# Fitting a nanobody to an aromatic loop on a GOLD domain-containing protein

How does a binder grip a loop crowded with aromatic rings? The rings offer broad surfaces to bury, but the backbone between them needs hydrogen-bond partners, and charged side chains lie close by. A GOLD domain-containing protein from Araneoidea spiders poses this problem for a 125-residue nanobody.

Target sequence: MKKSERKLYLSPGVKRLSVTRFAKAELTFDVKIPNSYLEWEFETKSKDIGFGVYFKAHSVNKPKAIEIVPKQRIDTCFEPEAGVYRCEKPGTYILLFDNSYSWFYPKEIFYKTKINLPGEDGSEAIEPLA

Starting nanobody: QVQLVESGGGSVQAGGSLRLSCAASGKTLSNFVVGWFRQAPGKEREGVAALIVRLGTPYYADSVKGRFTVSLDNAKNTVYLQMNSLKPEDTALYYCAAVEHEGDEEVENEQFVYWGQGTQVTVSA

The two are predicted to dock like this:
């Protein structure tokens, strides 16, 4: 079965991220309203990528990142990886894409993200801060 | 079995140069990928450069590209890492590591089985 038959990269509004060899990339979201929902969907052009979700509270000078979705390698050869997280606390939420284990090949990530306010259902896409 | 011994570390001012050596014994490196890792205090160990020895093909992390060069001396069975235009951010313990490698297949961190003891590089402002 062809990997590309269920292709996120053909979707309207999809974004692209390149993660070079030996590297990690982050998408950051400043969530101001408690109980907003952070939603994501991504796929790799080929191979796999390390993926995790982290949280940093704004209330401390040097906040430690709290792991909310444990980092693991995800292969999207048959379907995109998708998830939703209820952001109970305001703060910075981080989607991490980790290619630090690869020595030769970059990874190309196609993705869509959005933050829904409490009581809303998919009202609009929100761009990551960095 | 393969033993790897790093040397050439030391202290240097920013903008300076050092050459690290990774001397191998036990087997020739011809069928190996030799990788250079570094680890600064409080940070994760990261790959910085690699050589596919049979092909002579180098790879570099973006943070060191253009400043670091990897090379081989076949007669001495030794891989070098030439580090130029050094920055304080390059301060770390540097390790060489090796894995047997065929063709153009990807190499990943977990596949490296032979490791040197590490050599310290300190770059002062």
């Amino acid at each position: 079965m062809k990997k590309s038959e269920r292709k996120l990269y053909l979707s309207p509004g999809v974004k692209r991220l390149s993660v070079t060899r030996f590297a990690k990339a982050e998408l950051t979201f400043d969530v101001k309203i408690p109980n907003s929902y952070l939603e994501w969907e991504f796929e790799t052009k080929s191979k796999d990528i390390g993926f995790g979700v982290y949280f940093k509270a704004h209330s401390v000078n040097k906040p430690k990142a709290i792991e909310i979705v444990p980092k693991q390698r995800i292969d999207t050869c048959f379907e995109p990886e998708a998830g939703v997280y209820r952001c109970e606390k305001p703060g910075t939420y981080i989607l991490l894409f980790d290619n630090s284990y690869s020595w030769f090949y970059p990874k190309e990530i196609f993705y869509k993200t959005k933050i829904n306010l409490p009581g809303e259902d998919g009202s609009e896409a929100i761009e990551p801060l960095a | 079995q393969v033993q790897l011994v790093e040397s050439g570390g030391g202290s240097v001012q920013a903008g300076g140069s050092l050459r690290l050596s990774c001397a191998a014994s036990g087997k020739t490196l011809s069928n190996f990928v030799v990788g250079w890792f570094r680890q600064a205090p409080g940070k994760e160990r990261e790959g910085v450069a690699a050589l596919i020895v049979r092909l002579g093909t180098p790879y570099y992390a973006d943070s060191v590209k253009g400043r670091f060069t990897v090379s081989l001396d076949n007669a001495k069975n030794t891989v070098y890492l030439q580090m130029n235009s050094l920055k304080p951010e390059d301060t770390a313990l540097y390790y060489c590591a090796a894995v047997e490698h065929e063709g153009d297949e990807e190499v990943e961190n977990e596949q490296f089985v032979y490791w040197g003891q590490g050599t310290q590089v300190t770059v002062s402002a």

All structures and binding effects here come from prediction, not measurement. Residues are numbered sequentially along each chain, without an antibody scheme.

The target's aromatic loop comprises Y101, S102, W103, F104 and Y105. At the start, the binder's third complementarity-determining region (CDR3) runs along it, while CDR2 and the framework also reach target R21, F22 and K24. Each step makes replacements in the working design, the best so far, and is judged against it.

## The two sides of target F104

Problem: Evaluate Y59N with V107P: better binder, worse binder, or equivalent?

Solution: A far worse binder, by prediction. In the working design, binder Y59 in CDR2 rests against target R21 and F104, while binder V107 in CDR3 touches target W103 and F104 and pairs with the W103 backbone. The variant cannot be placed reliably. Asparagine removes a ring, and proline removes a backbone hydrogen-bond donor, so either could be responsible.

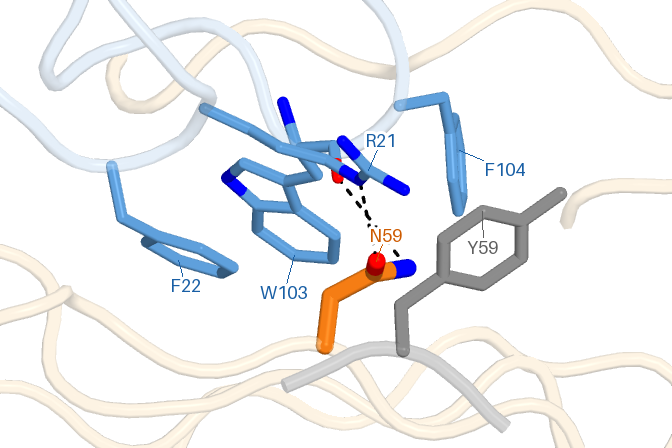
Binder Y59N, with the old side chain in gray and the new in orange, beside target R21, F22, W103 and F104 in blue. In every panel, a dashed line is a polar contact in that particular model; only those that persist from model to model count as bonds in the text.

## CDR3 acids along the aromatic loop

Problem: Is it correct to say that the E106D variant outperforms the working design?

Solution: Yes, it is predicted to bind better. Binder E106 lies against target S102, F104 and Y105 and hydrogen-bonds to the backbone of W103, F104 and Y105. Aspartate keeps the packing and, in this model, trades the Y105 bond for one to target S102. Being one carbon shorter, it probably seats its carboxylate more neatly, with less flexibility to lose. E106D is carried forward.

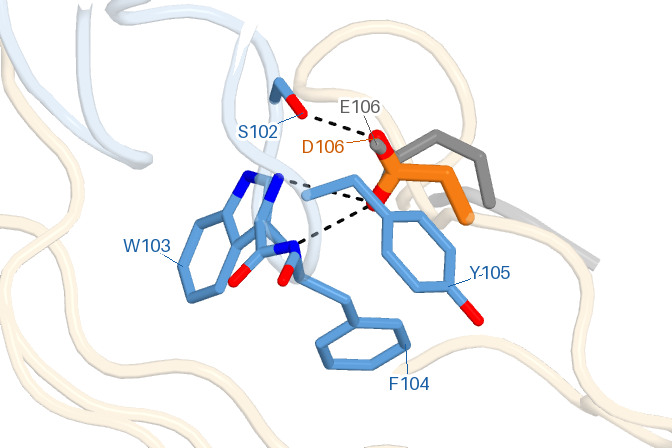
Binder E106D with target S102, W103, F104 and Y105.

Problem: Describe how the E105Y variant binds compared with the working design.

Solution: It is expected to bind more weakly. Whether glutamate or tyrosine, binder residue 105 only grazes target F104 and Y105, so the ring gains no real packing. Losing the charge may matter, but these contacts do not explain the decline.

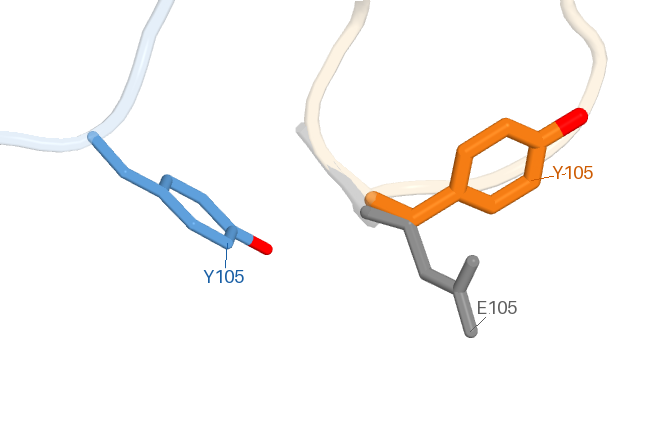
Binder E105Y beside target Y105.

## CDR1, CDR2 and the surroundings of target W103

Problem: Does Y59F with E105Y weaken or strengthen binding?

Solution: It greatly weakens predicted binding. Binder F59 meets target R21 and F104 as tyrosine does, and binder Y105 remains peripheral, but binder D106 loses its packing against target F104. The drop exceeds that for E105Y alone, suggesting that removing the hydroxyl at 59 has a cost in this background.

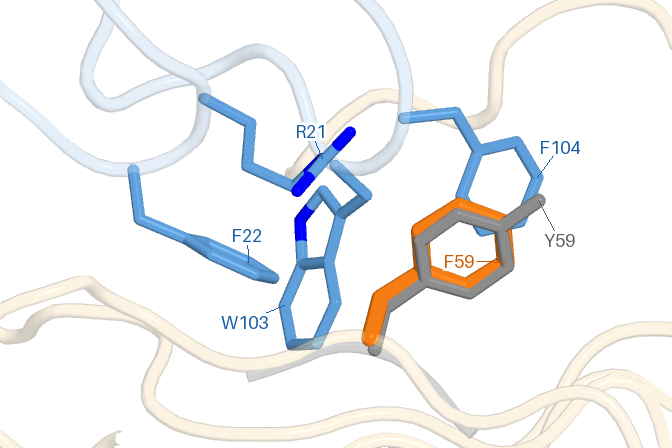
Binder Y59F with target R21, F22, W103 and F104.

Problem: Evaluate G35Y, I52L and D104Y together: better, worse, or equivalent?

Solution: Far worse in computed binding. Beforehand, binder G35 in CDR1 sits at the edge of target W103, binder I52 in CDR2 touches target F104, and binder D104 makes a backbone hydrogen bond to target Y105. No dependable complex emerges afterward. A ring in place of glycine may crowd target W103, though this step cannot separate the three replacements.

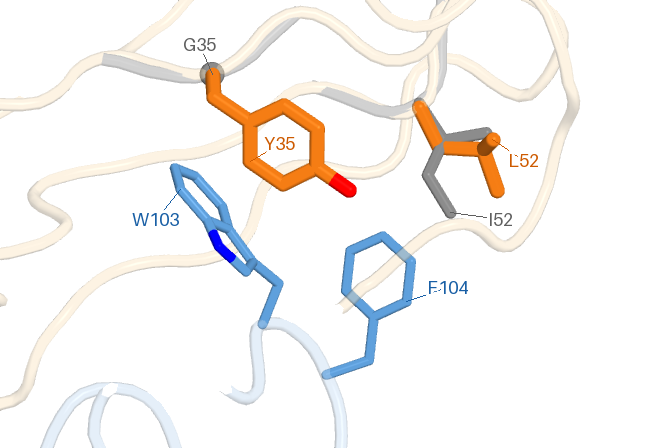
Binder G35Y and I52L, overlaid on the earlier design's pose, with target W103 and F104.

Problem: Is it correct to say that G35W with Y59F outperforms the working design?

Solution: No, it is predicted to underperform badly. Binder G35 borders target W103 and binder Y59 contacts target R21 and F104, but the variant's position is too uncertain to assign new contacts. Bulk at binder position 35 is again a suspect, although Y59F may contribute.

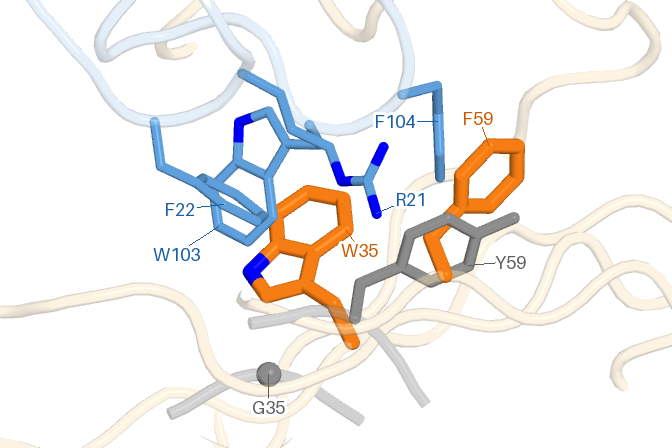
Binder Y59F and G35W with target R21, F22, W103 and F104.

Problem: Describe how the variant with Y59F, N109L and F112L binds compared with the working design.

Solution: It binds more tightly in the prediction. Binder F59 retains target R21 and F104. In CDR3, L109 keeps asparagine's backbone pairing and packing with target Y101 but gives up a hydrogen bond to target W103, while binder L112 lacks phenylalanine's steady contact with that tryptophan.

Elsewhere, binder V33 gains target W103, binder F37 gains target F22, and binder Y60 forms a backbone hydrogen bond to target R21. Binder A50 leaves target W103, and binder E44 loses both a salt bridge to target K71 and an unfavorable approach to target D98. The benefit may come from this broader resettling, and no single replacement can claim it. All three join E106D in the working design.

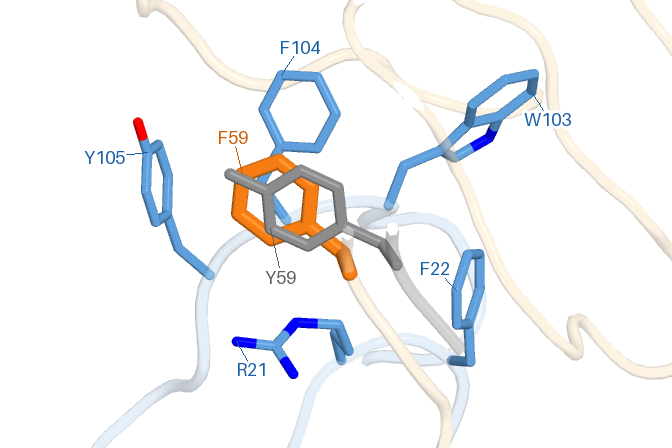
Binder Y59F with target R21, F22, W103, F104 and Y105.

## CDR3 between target R73 and the aromatic loop

Problem: Does combining F59Y, V107I and E108D weaken or strengthen binding?

Solution: It weakens modelled binding. Binder Y59 keeps the same partners as F59. Binder I107 still touches target W103 and F104 but loses valine's backbone bond to W103. Binder D108 keeps the salt bridge to target R73 and escapes the like charge of target D48, yet no longer rests on target Y101.

Binder D106 and L109 also lose bonds to the backbone of target Y105 and Y101, respectively, and binder E110 loses its salt bridge to target R73. CDR3 appears to loosen along its length.

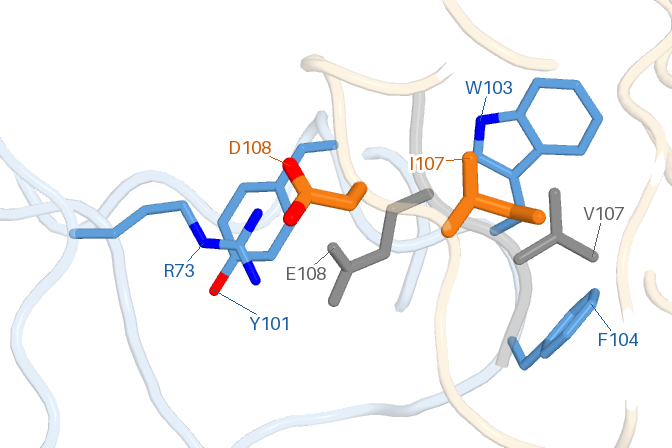
Binder V107I and E108D with target R73, Y101, W103 and F104.

Problem: Evaluate G35F, D104L and E108W together: better, worse, or equivalent?

Solution: A much worse binder is predicted. These replacements put a ring beside target W103, alter the residue that makes a backbone bond to target Y105, and remove an acid paired with target R73. No trustworthy arrangement results. Every aromatic tried at binder position 35 shares this fate, which suggests a lack of room, although none is tested alone.

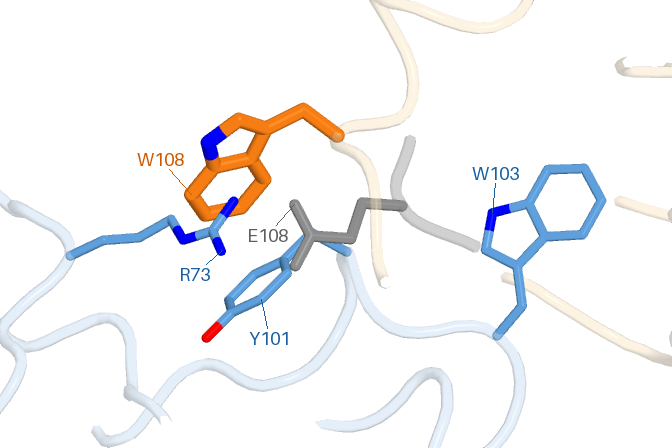
Binder E108W, overlaid on the earlier design's pose, with target R73, Y101 and W103.

Problem: Is it correct to say that the variant with F59T, V99F and D106V outperforms the working design?

Solution: No, its predicted binding is weaker. Binder T59 keeps its neighbors and adds a hydrogen bond to target R21 and contact with target F22. Binder F99, like valine, touches target W103. However, binder D106 bonds to the backbone of target W103, F104 and Y105 in the working design, whereas V106 manages only a backbone bond to Y105.

Backbone bonds from binder Y60, D104 and V107 also disappear, despite some new contacts from binder A50 and E108. The missing carboxylate is a plausible cause, though it is not isolated.

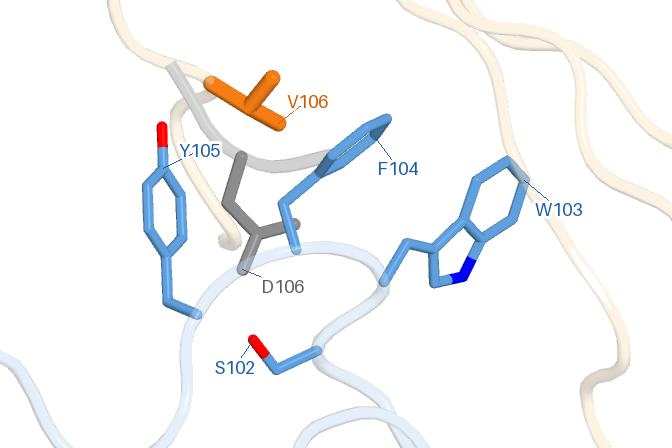
Binder D106V with target S102, W103, F104 and Y105.

Problem: Describe how the E108M variant binds compared with the working design.

Solution: It is computed to bind more weakly. Methionine avoids the like charge of target D48, but forfeits packing on target Y101 and the salt bridge to target R73, which it merely brushes. Binder D106 and V107 each lose a bond to the target backbone, and V107 leaves target F104. Glutamate may therefore help position its neighbors in this design.

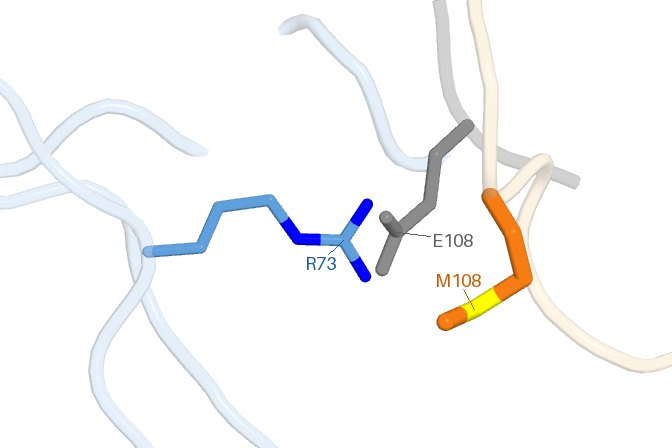
Binder E108M beside target R73, with the old binder overlaid on the new pose.

## Around the rings of target Y101 and F104

Problem: Does combining F59W, H101Y and V113I weaken or strengthen binding?

Solution: It sharply weakens expected binding. In the working design, binder F59 lies against target R21 and F104, binder H101 in CDR3 scarcely reaches target F104, and binder V113 has no lasting target contact. The variant yields no reliable placement. Tryptophan may be too large at 59, the most engaged of these positions, but that is an inference.

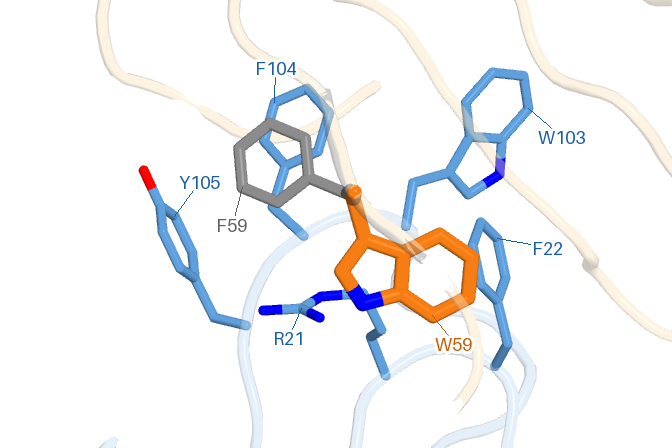
Binder F59W, overlaid on the earlier design's pose, with target R21, F22, W103, F104 and Y105.

Problem: Evaluate F59Y with L109E: better, worse, or equivalent?

Solution: Far worse, according to the prediction. Binder Y59 still meets target R21 and F104, but binder E109 loses leucine's packing and backbone bond with target Y101. Binder F37, Y60 and V99 also lose contacts, while A50 and L112 gain target W103. A charge is probably costly to bury among these rings, although the restored hydroxyl at 59 may share the blame.

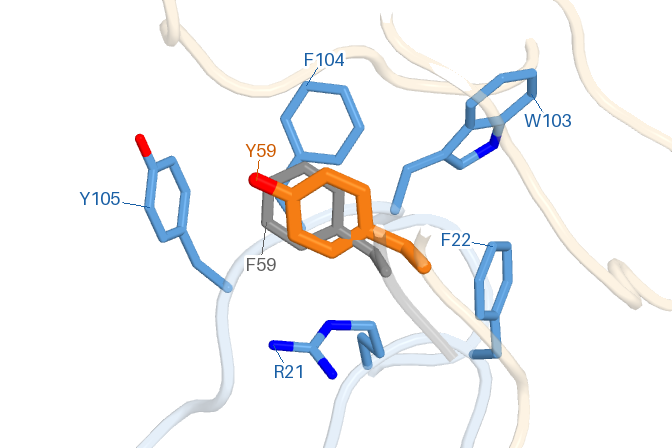
Binder F59Y with target R21, F22, W103, F104 and Y105.

Problem: Is it correct to say that the L109V variant outperforms the working design?

Solution: No, it is predicted to underperform. Valine preserves both the backbone bond and the packing with target Y101. The differences lie elsewhere: binder F37 leaves target F22, and binder V99 leaves target W103 as binder A50 and L112 reach it. The shorter side chain, branched close to the backbone, may shift how the whole binder sits.

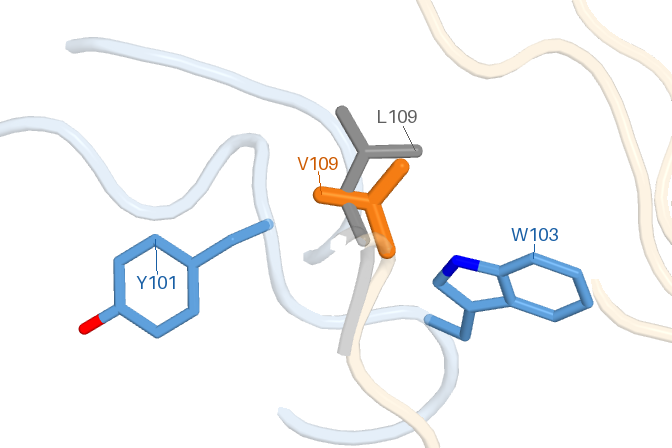
Binder L109V with target Y101 and W103.

Problem: Describe how the variant with H101Y and E108D binds compared with the working design.

Solution: It is modelled to bind more tightly. Where histidine only skims target F104, the binder's new Y101 settles against it. Binder D108 has no steady target contact, giving up target R73 and Y101 but also avoiding target D48. Added ring packing, perhaps with reduced repulsion, seems to outweigh those losses. Each replacement also appears in an earlier, weaker-scoring combination, and neither is tested alone. Both are carried forward.

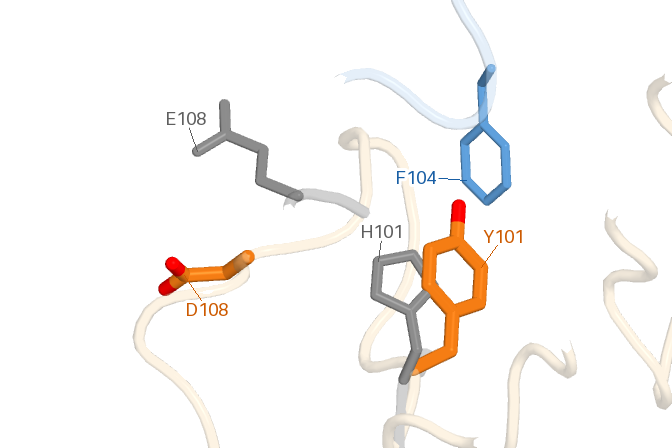
Binder E108D and H101Y with target F104, the old binder overlaid on the new pose.

## The whole interface

The best design overall carries Y59F, H101Y, E106D, E108D, N109L and F112L. It is predicted to bind far better than the start, with moderate confidence in the modelled interface.

Final nanobody: QVQLVESGGGSVQAGGSLRLSCAASGKTLSNFVVGWFRQAPGKEREGVAALIVRLGTPFYADSVKGRFTVSLDNAKNTVYLQMNSLKPEDTALYYCAAVEYEGDEDVDLEQLVYWGQGTQVTVSA

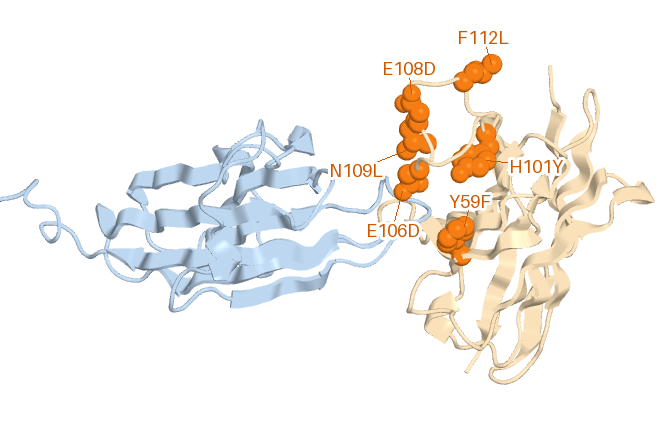
The whole final complex, with the target in pale blue, the binder in pale orange, and side chains that differ from the start as orange spheres.

The predictions favor a largely hydrophobic cradle for the target's rings. Binder V33, F37, A50, V99, V107 and L109 surround target W103, while binder V33, I52, F59, Y101 and V107 surround target F104. Within that cradle they favor a short acid at binder position 106, bonded to target S102 and the loop backbone. At 109, leucine is preferred to valine.

At the rim, the favored design pairs binder E44 with target K24 and binder E105 with target K47. Position 108 stays acidic, although its salt bridge appears dispensable.

The predictions argue against tyrosine at binder position 105 and methionine at 108. More tentatively, since the evidence comes from combined replacements, they discourage aromatics at 35, asparagine or tryptophan at 59, valine at 106, proline at 107 and glutamate at 109.